User: How does this starting nanobody sit on the MCM-like protein MJ0961 from Methanocaldococcus jannaschii?

Nanobody: EVQLVESGGGVVQPGGSLRLSCAASGFTFSDYTLYWYRQAAGIERELIASIDTGGDTNYVDSVKGRFTISRDNSENTMYLQMNSLRAEDTGLYYCATDYYDFLTGSEYDYWGQGTLVTVSS

Target: RNEELIETLNELGRKKNIIDILSNYLISQIKGYELVKKAIFLQQIKGAFKFLPDGTPLRRDSHILLITDPGIGKSTMLRRIARLFPQNAYASVTTATGGGLTAIVTREATEIGDGWVVKPGVFVRANEGTACIDELTVDKNVMKYILEAMESQTIHVNKGGINVKLPARCAVLAACNPKRGRFDRNLTVIEQIDIPAPLLSRFDLIFPLMDKPNRKSDEEIAEHILNTHIETATKDYKILGAIDIDGITVDEKLLKYYIIYARSCAYIEENQDLYLGEFDETKLIMPYLTDKAKKMIKKYYLEMRKLGEGDNPIPITARQLEAIIRIAEMHAKARLSDKVEDVDAEVAISIIDDCLKQVAYD

Folding the sequences together gives this model.
Amino acid sequence: RNEELIETLNELGRKKNIIDILSNYLISQIKGYELVKKAIFLQQIKGAFKFLPDGTPLRRDSHILLITDPGIGKSTMLRRIARLFPQNAYASVTTATGGGLTAIVTREATEIGDGWVVKPGVFVRANEGTACIDELTVDKNVMKYILEAMESQTIHVNKGGINVKLPARCAVLAACNPKRGRFDRNLTVIEQIDIPAPLLSRFDLIFPLMDKPNRKSDEEIAEHILNTHIETATKDYKILGAIDIDGITVDEKLLKYYIIYARSCAYIEENQDLYLGEFDETKLIMPYLTDKAKKMIKKYYLEMRKLGEGDNPIPITARQLEAIIRIAEMHAKARLSDKVEDVDAEVAISIIDDCLKQVAYD
Amino acid sequence: EVQLVESGGGVVQPGGSLRLSCAASGFTFSDYTLYWYRQAAGIERELIASIDTGGDTNYVDSVKGRFTISRDNSENTMYLQMNSLRAEDTGLYYCATDYYDFLTGSEYDYWGQGTLVTVSS
């Protein structure tokens, strides 16, 4: 029975700083970047499962773009997320083909004849999970496949008598370097992004990560790396990479259970493997927007519309409003709440505002 | 201009070995699934081996363990290593490619002219 596990997860959810703690634990190999880590953690939780009145599902996933100096650890972050669940997938655009991202259709031989075989690409393998796309800016033709997959969330194959529709409903966590390989502090962030506007507008959150020399931060990073190597060398280290939260030992397994529990709010798979399980969507308890949260989000959106009129390179549209709502839903779910309250709205606004100020900074 | 040029065919005794090559030009080689087909007299072409863009291979049962398909994307060349050849392996060997463009729905299929392999008993 999972009753003790559920009690443990509920106890974790009641802790005020649980989201900060778990987001740092999720990406523990990298020091700093707490807001980015929180955004990535919330991305794994997903927004509320909802439909428009006409039955069209609302998008639950937020898409995140990291634009980084070399040596920040973007690939480490992406690979960490790709390994988190079986439904997560990793690809580097430098080695990817359009088929490798979407689908490959090949003939395969047998003694009784041959047949067409459809091999899922990254976006199809990442269905209901996260597609981690590294080196996004290398190939213009590959960008077109990424844009199409993000827009349609399906891959249609019509070849050799095969007519299939492969679902590709995934969150995207993408990374690239600036145009010149490293940020130039004399230029704005937006001037240094080598991504066409249609694709750029598909990302809800764009984080520039600059490698600014800081002697104290460099010491902390060095100490963290050295301590990791020392800990992995000692044979007395019984629970490698676990943390303690008020008497509860949190390891990789419990982290995965927490994320799955936060997504569903109703059911945890009983087996020991933490694959993304099937959810009975009719049993999900999704947080609803309180009036206070709604007013807060609306006020911020209207202020941003007013400020963003004119030549803003990232259009200020209803898409940003929906992004704020999704992030607020993710935050409410992450603290195991059935309500999107003002605290959730405040965090969602803080994340979006930070991204917009850094990218489109005045 | 697309070209696929097979080489390495010839006459060999049963139990012998041959290595076939297929040199490609005129398209982005790494994007394509590659195939070897063979055609014996009076029989339709038979798909015998494939290698996809990720390097996954597939073989018809009659050649498994004896034939090895490989690709070298830096040289735009596909190979078929044929070991333990039998009389029934005699035929004309073709390299072929295909590509499905998800964005346009277009299919691209290219074929070589073939190279003759004769296994004399």

Reply: Its CDR3 lays Phe102 and Leu103 against the target's helical Tyr145 and Glu148, and Tyr100 along target strand residues 157–159. CDR1, CDR2 and the framework meet target residues 106–109, while binder Asp52 pairs with target Lys119. All structures and binding effects here are computed, not measured.

User: How does p.Asp31Ser + p.Thr33Ala in the nanobody change affinity?

Reply: It probably lowers it, so the starting design remains the template, our best so far. In CDR1, Ser31 sits closer to target Thr97, and Ala33 still meets target Thr106. Polar contacts appear elsewhere, but binder Tyr99 loses its hydrogen bond to target Tyr145. Neither mutation can be blamed alone.

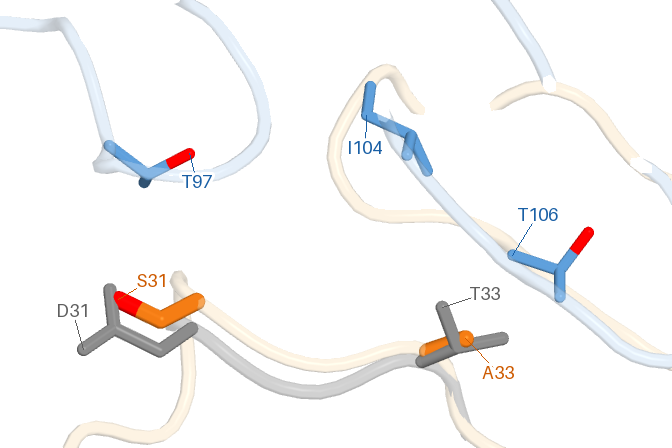
The p.Asp31Ser + p.Thr33Ala sites, with old side chains gray, new ones orange, and target Thr97, Ile104 and Thr106 blue. Only one of the repeated predictions is pictured each time, with dashes for its possible hydrogen bonds; the text goes by what most predictions agree on, which may be fewer bonds.

User: Is p.Tyr100Trp a stronger or weaker binder than the template?

Reply: Slightly weaker, by prediction, and it is dropped. Both CDR3 rings lie against target Val157 and Lys159. Tryptophan adds target Val105 and His156 but gives up the hydrogen bond to the target's Asn158 backbone, which may explain the small cost.

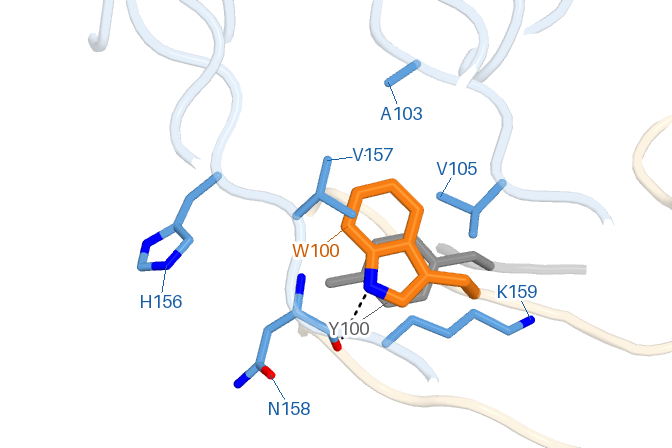
The p.Tyr100Trp site beside target Val105, His156, Val157, Asn158 and Lys159.

User: What's the likely effect of p.Thr53Ile + p.Phe102Trp + p.Ser106Arg?

Reply: A predicted gain in binding, making this the template. In CDR2, Ile53 rests on target Thr97 and Ile104, which threonine only grazes. Trp102 keeps phenylalanine's packing and adds a hydrogen bond to target Thr102, while binder Arg106 finds no steady partner. Binder Glu107 also gains a salt bridge to target Lys159. This step alone cannot divide the credit.

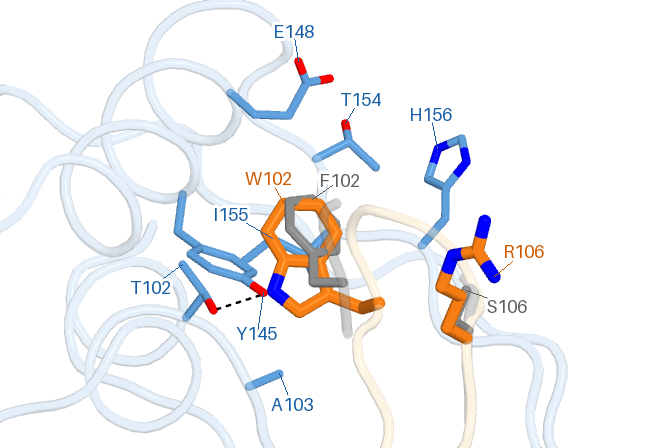
The p.Phe102Trp + p.Ser106Arg sites, with target Thr102, Tyr145, Glu148 and Ile155.

User: Is p.Trp102Phe harmful or helpful to the complex?

Reply: Harmful, as modelled, so Trp102 stays. Phenylalanine still touches target Thr102, Tyr145, Glu148 and Ile155, but the hydrogen bond disappears and neighbouring CDR3 packing loosens. This isolated reversal suggests that the site rewards the indole's NH donor, its larger surface, or both.

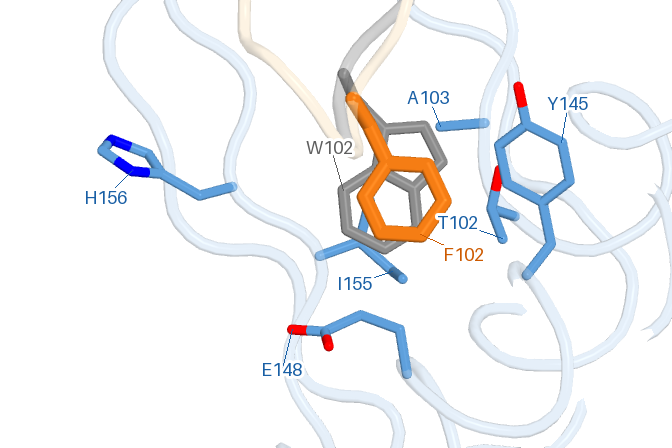
The p.Trp102Phe site among target Thr102, Tyr145, Glu148 and Ile155.

User: How does p.Asp52Trp + p.Trp102Tyr change affinity?

Reply: It is predicted to lower it greatly, and the template stands. The variant cannot be placed reliably, so its contacts are unknown. A bulky, neutral residue at CDR2 position 52 cannot keep the salt bridge to target Lys119, and tyrosine may not reproduce the indole's fit. Either could contribute.

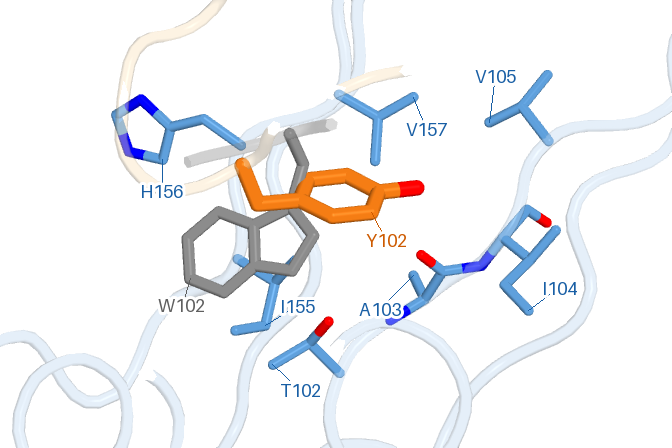
The p.Trp102Tyr site, with target Thr102, Ile104 and Ile155.

User: Does p.Ile53Thr + p.Leu103Tyr make a stronger or weaker binder?

Reply: Weaker in the predictions, so neither is kept. Thr53 only brushes target Thr97 and Ile104. In CDR3, Tyr103 retains target Tyr145 and Glu148 but loses leucine's contact with target Lys144. Reduced packing at either site may be responsible.

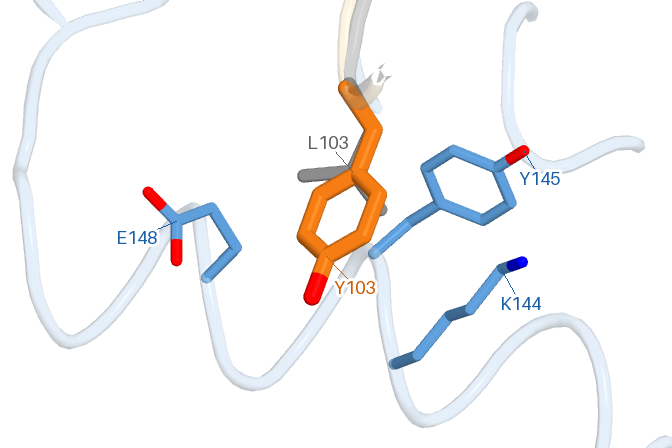
The p.Leu103Tyr site beside target Lys144, Tyr145 and Glu148.

User: What should I expect from p.Ser30Arg + p.Thr33Gln + p.Tyr99His?

Reply: A computed gain in binding, and all three enter the template. Arg30 skims target residues 94–97 and Asp139, where serine grazes only target Thr97. Gln33 keeps the contact with target Thr106, and His99 loses tyrosine's hydrogen bond to target Tyr145. These contacts do not clearly explain the gain.

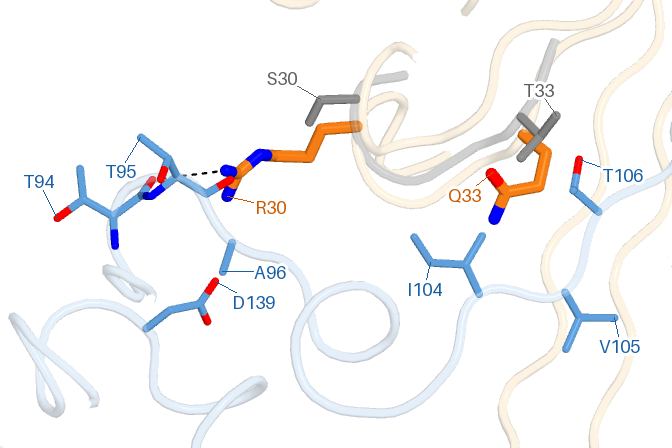
The p.Ser30Arg + p.Thr33Gln sites, with target Ala96, Ile104, Thr106 and Asp139.

User: Does p.His99Tyr + p.Arg106Ser harm or help the complex?

Reply: Neither; it is modelled as roughly neutral, and the template is unchanged. Either ring at binder position 99 only grazes target Tyr145, and binder position 106 has no lasting contact either way. This hints that the previous gain comes from CDR1.

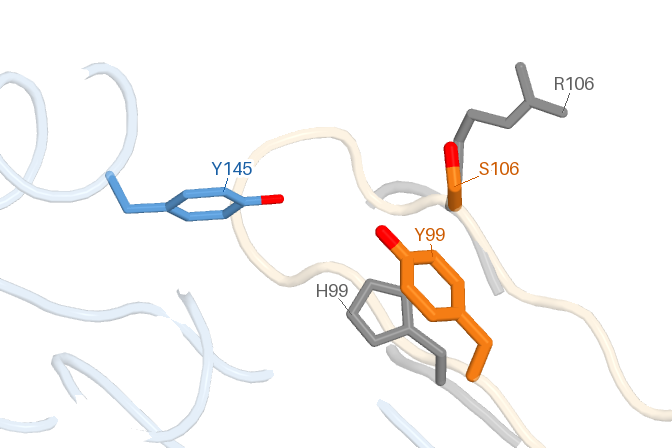
The p.His99Tyr + p.Arg106Ser sites, with target Tyr145.

User: What does p.Gly54Tyr + p.His99Tyr do to affinity?

Reply: It is expected to leave it about unchanged, so the template stays. Glycine at CDR2 position 54 scarcely reaches target Ile104, whereas tyrosine lies against it and hydrogen-bonds to the target's Gly100 backbone. Tyr99 regains its bond to target Tyr145. The added contacts bring no evident benefit.

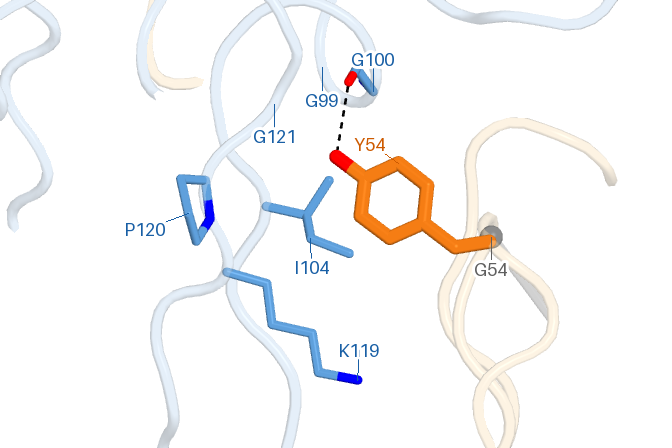
The p.Gly54Tyr site near target Gly100, Ile104 and Lys119.

User: Is p.Tyr110His stronger or weaker than the template?

Reply: About on par, by prediction, and it is not adopted. Neither side chain at this CDR3 position steadily touches the target, which fits the result.

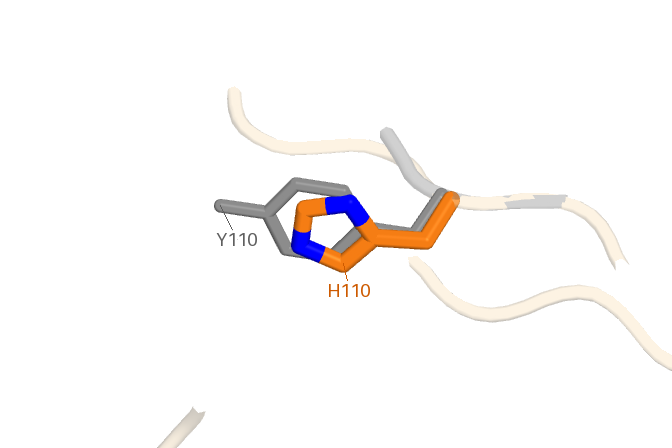
The p.Tyr110His site, with no target residue close enough to draw.

User: What's the likely effect of p.Arg106Ser + p.Asp109Glu + p.Tyr110His?

Reply: No real change in predicted binding, so the template holds. Binder positions 106 and 110 remain without steady partners, and Glu109 loses only aspartate's faint contact with target Lys159. These CDR3 positions appear tolerant.

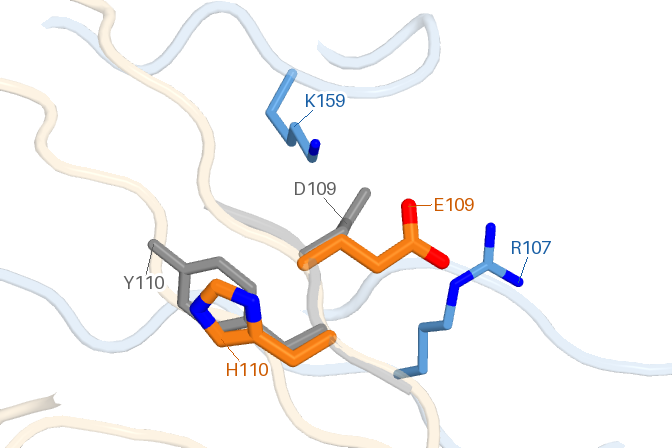
The p.Asp109Glu + p.Tyr110His sites, with target Arg107 and Lys159.

User: Is p.Tyr32His + p.Ile53Thr + p.Gly54Tyr + p.Asp109Glu harmful or helpful?

Reply: Slightly helpful, as computed, and this becomes the template. Tyr54 hydrogen-bonds to the target backbone at Gly100, Lys119, Pro120 and Gly121 and leans on target Ile104, while Thr53 gives up isoleucine's packing. In CDR1, position 32 still has no steady contact, and Glu109 just brushes target Arg107. A smaller neighbour may let Tyr54 settle better, but no mutation is isolated here.

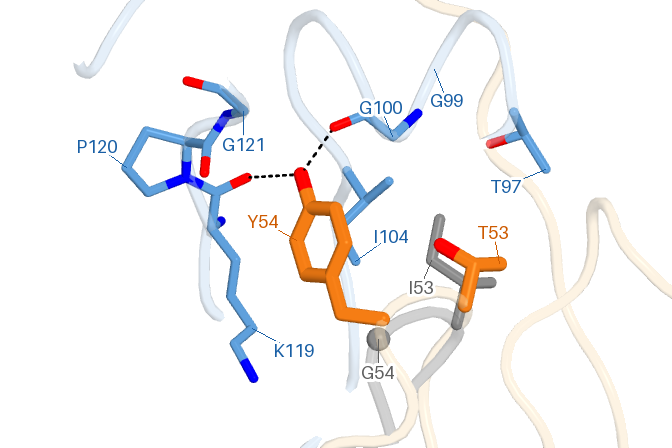
The p.Ile53Thr + p.Gly54Tyr sites, with target Thr97, Gly100, Ile104, Lys119, Pro120 and Gly121.

User: How does p.Tyr54Ser + p.Tyr100Trp change affinity?

Reply: Predicted affinity stays about the same, and so the template is kept. Ser54 loses tyrosine's backbone bonds and most of its packing, and Trp100 loses the bond to target Asn158. Binder Trp102 picks up target Ala149, but the contacts do not explain why the losses cost so little. That cautions against calling Tyr54 essential.

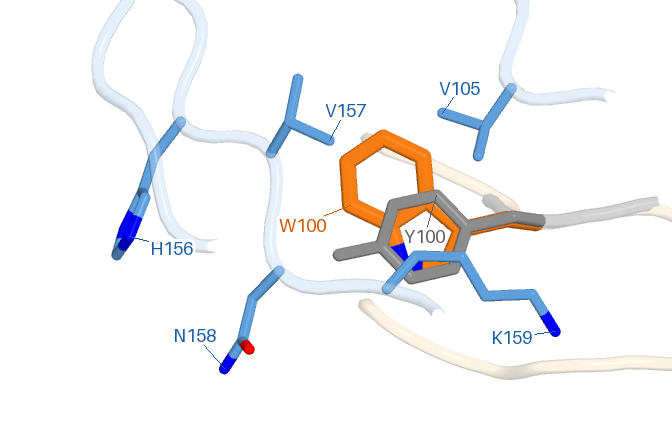
The p.Tyr100Trp site against target Val105, Val157, Asn158 and Lys159.

User: Is the p.Arg30Asn variant a stronger or weaker binder?

Reply: Neither; it is modelled on par with the template, which keeps Arg30. In this template, arginine forms a salt bridge with target Asp139, bonds to the target's Ala96 backbone and rests on target Thr97. Asparagine merely grazes that threonine, so those interactions seem dispensable, or are offset by a new salt bridge from binder Asp101 to target Lys144.

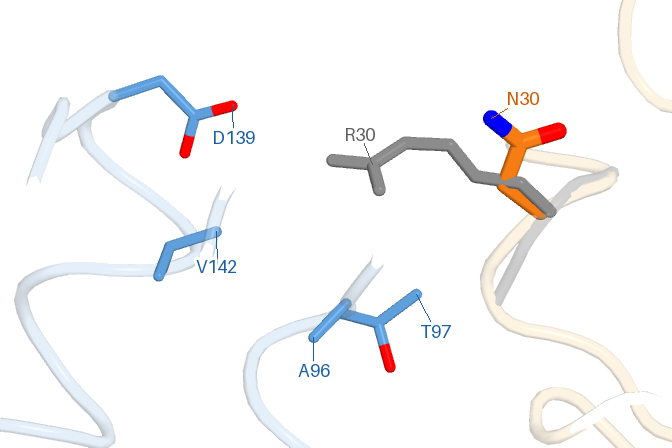
The p.Arg30Asn site near target Ala96, Thr97 and Asp139.

User: Which design is best overall?

Reply: The current template: EVQLVESGGGVVQPGGSLRLSCAASGFTFRDHQLYWYRQAAGIERELIASIDTYGDTNYVDSVKGRFTISRDNSENTMYLQMNSLRAEDTGLYYCATDHYDWLTGREYEYWGQGTLVTVSS

It carries p.Ser30Arg + p.Tyr32His + p.Thr33Gln + p.Gly54Tyr + p.Phe102Trp + p.Ser106Arg + p.Asp109Glu. It is predicted to bind far better than the starting design, with moderate confidence in the modelled interface.

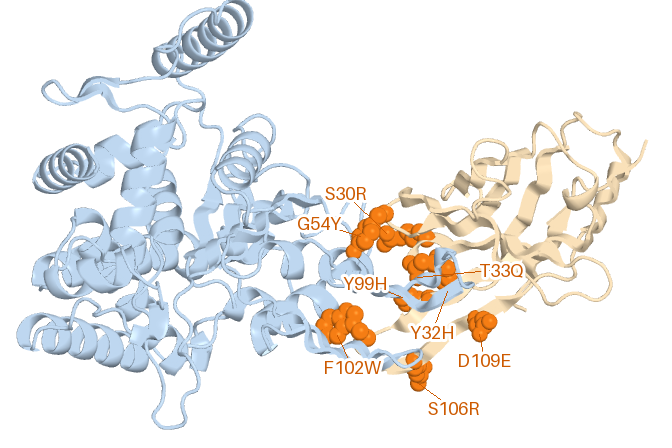
The whole final complex, with the target pale blue, the binder pale orange and side chains that differ from the start as orange spheres.

User: What does this target want from a binder?

Reply: The predictions most clearly favor tryptophan at binder position 102, a large ring that packs against target Tyr145, Glu148 and Ile155 and hydrogen-bonds to target Thr102. Around it, the best design keeps Leu103 on the target helix and Tyr100 along the strand. Acidic binder residues meet the target's lysines: Asp52 and Asp56 at Lys119, and Glu107 at Lys159.

Binder Gln33, which bonds to the target's Val105 backbone in the final model, is a plausible contributor, though never tested alone. Packing on target Ile104, through either binder Ile53 or Tyr54, also accompanies gains. Binder positions 30, 99, 106, 109 and 110 appear more forgiving.

The predictions argue against returning to phenylalanine at binder position 102, and show no benefit from tryptophan at 100. They also disfavor three binder pairs whose members cannot be judged separately: Ser31 with Ala33, Thr53 with Tyr103 and, above all, Trp52 with Tyr102.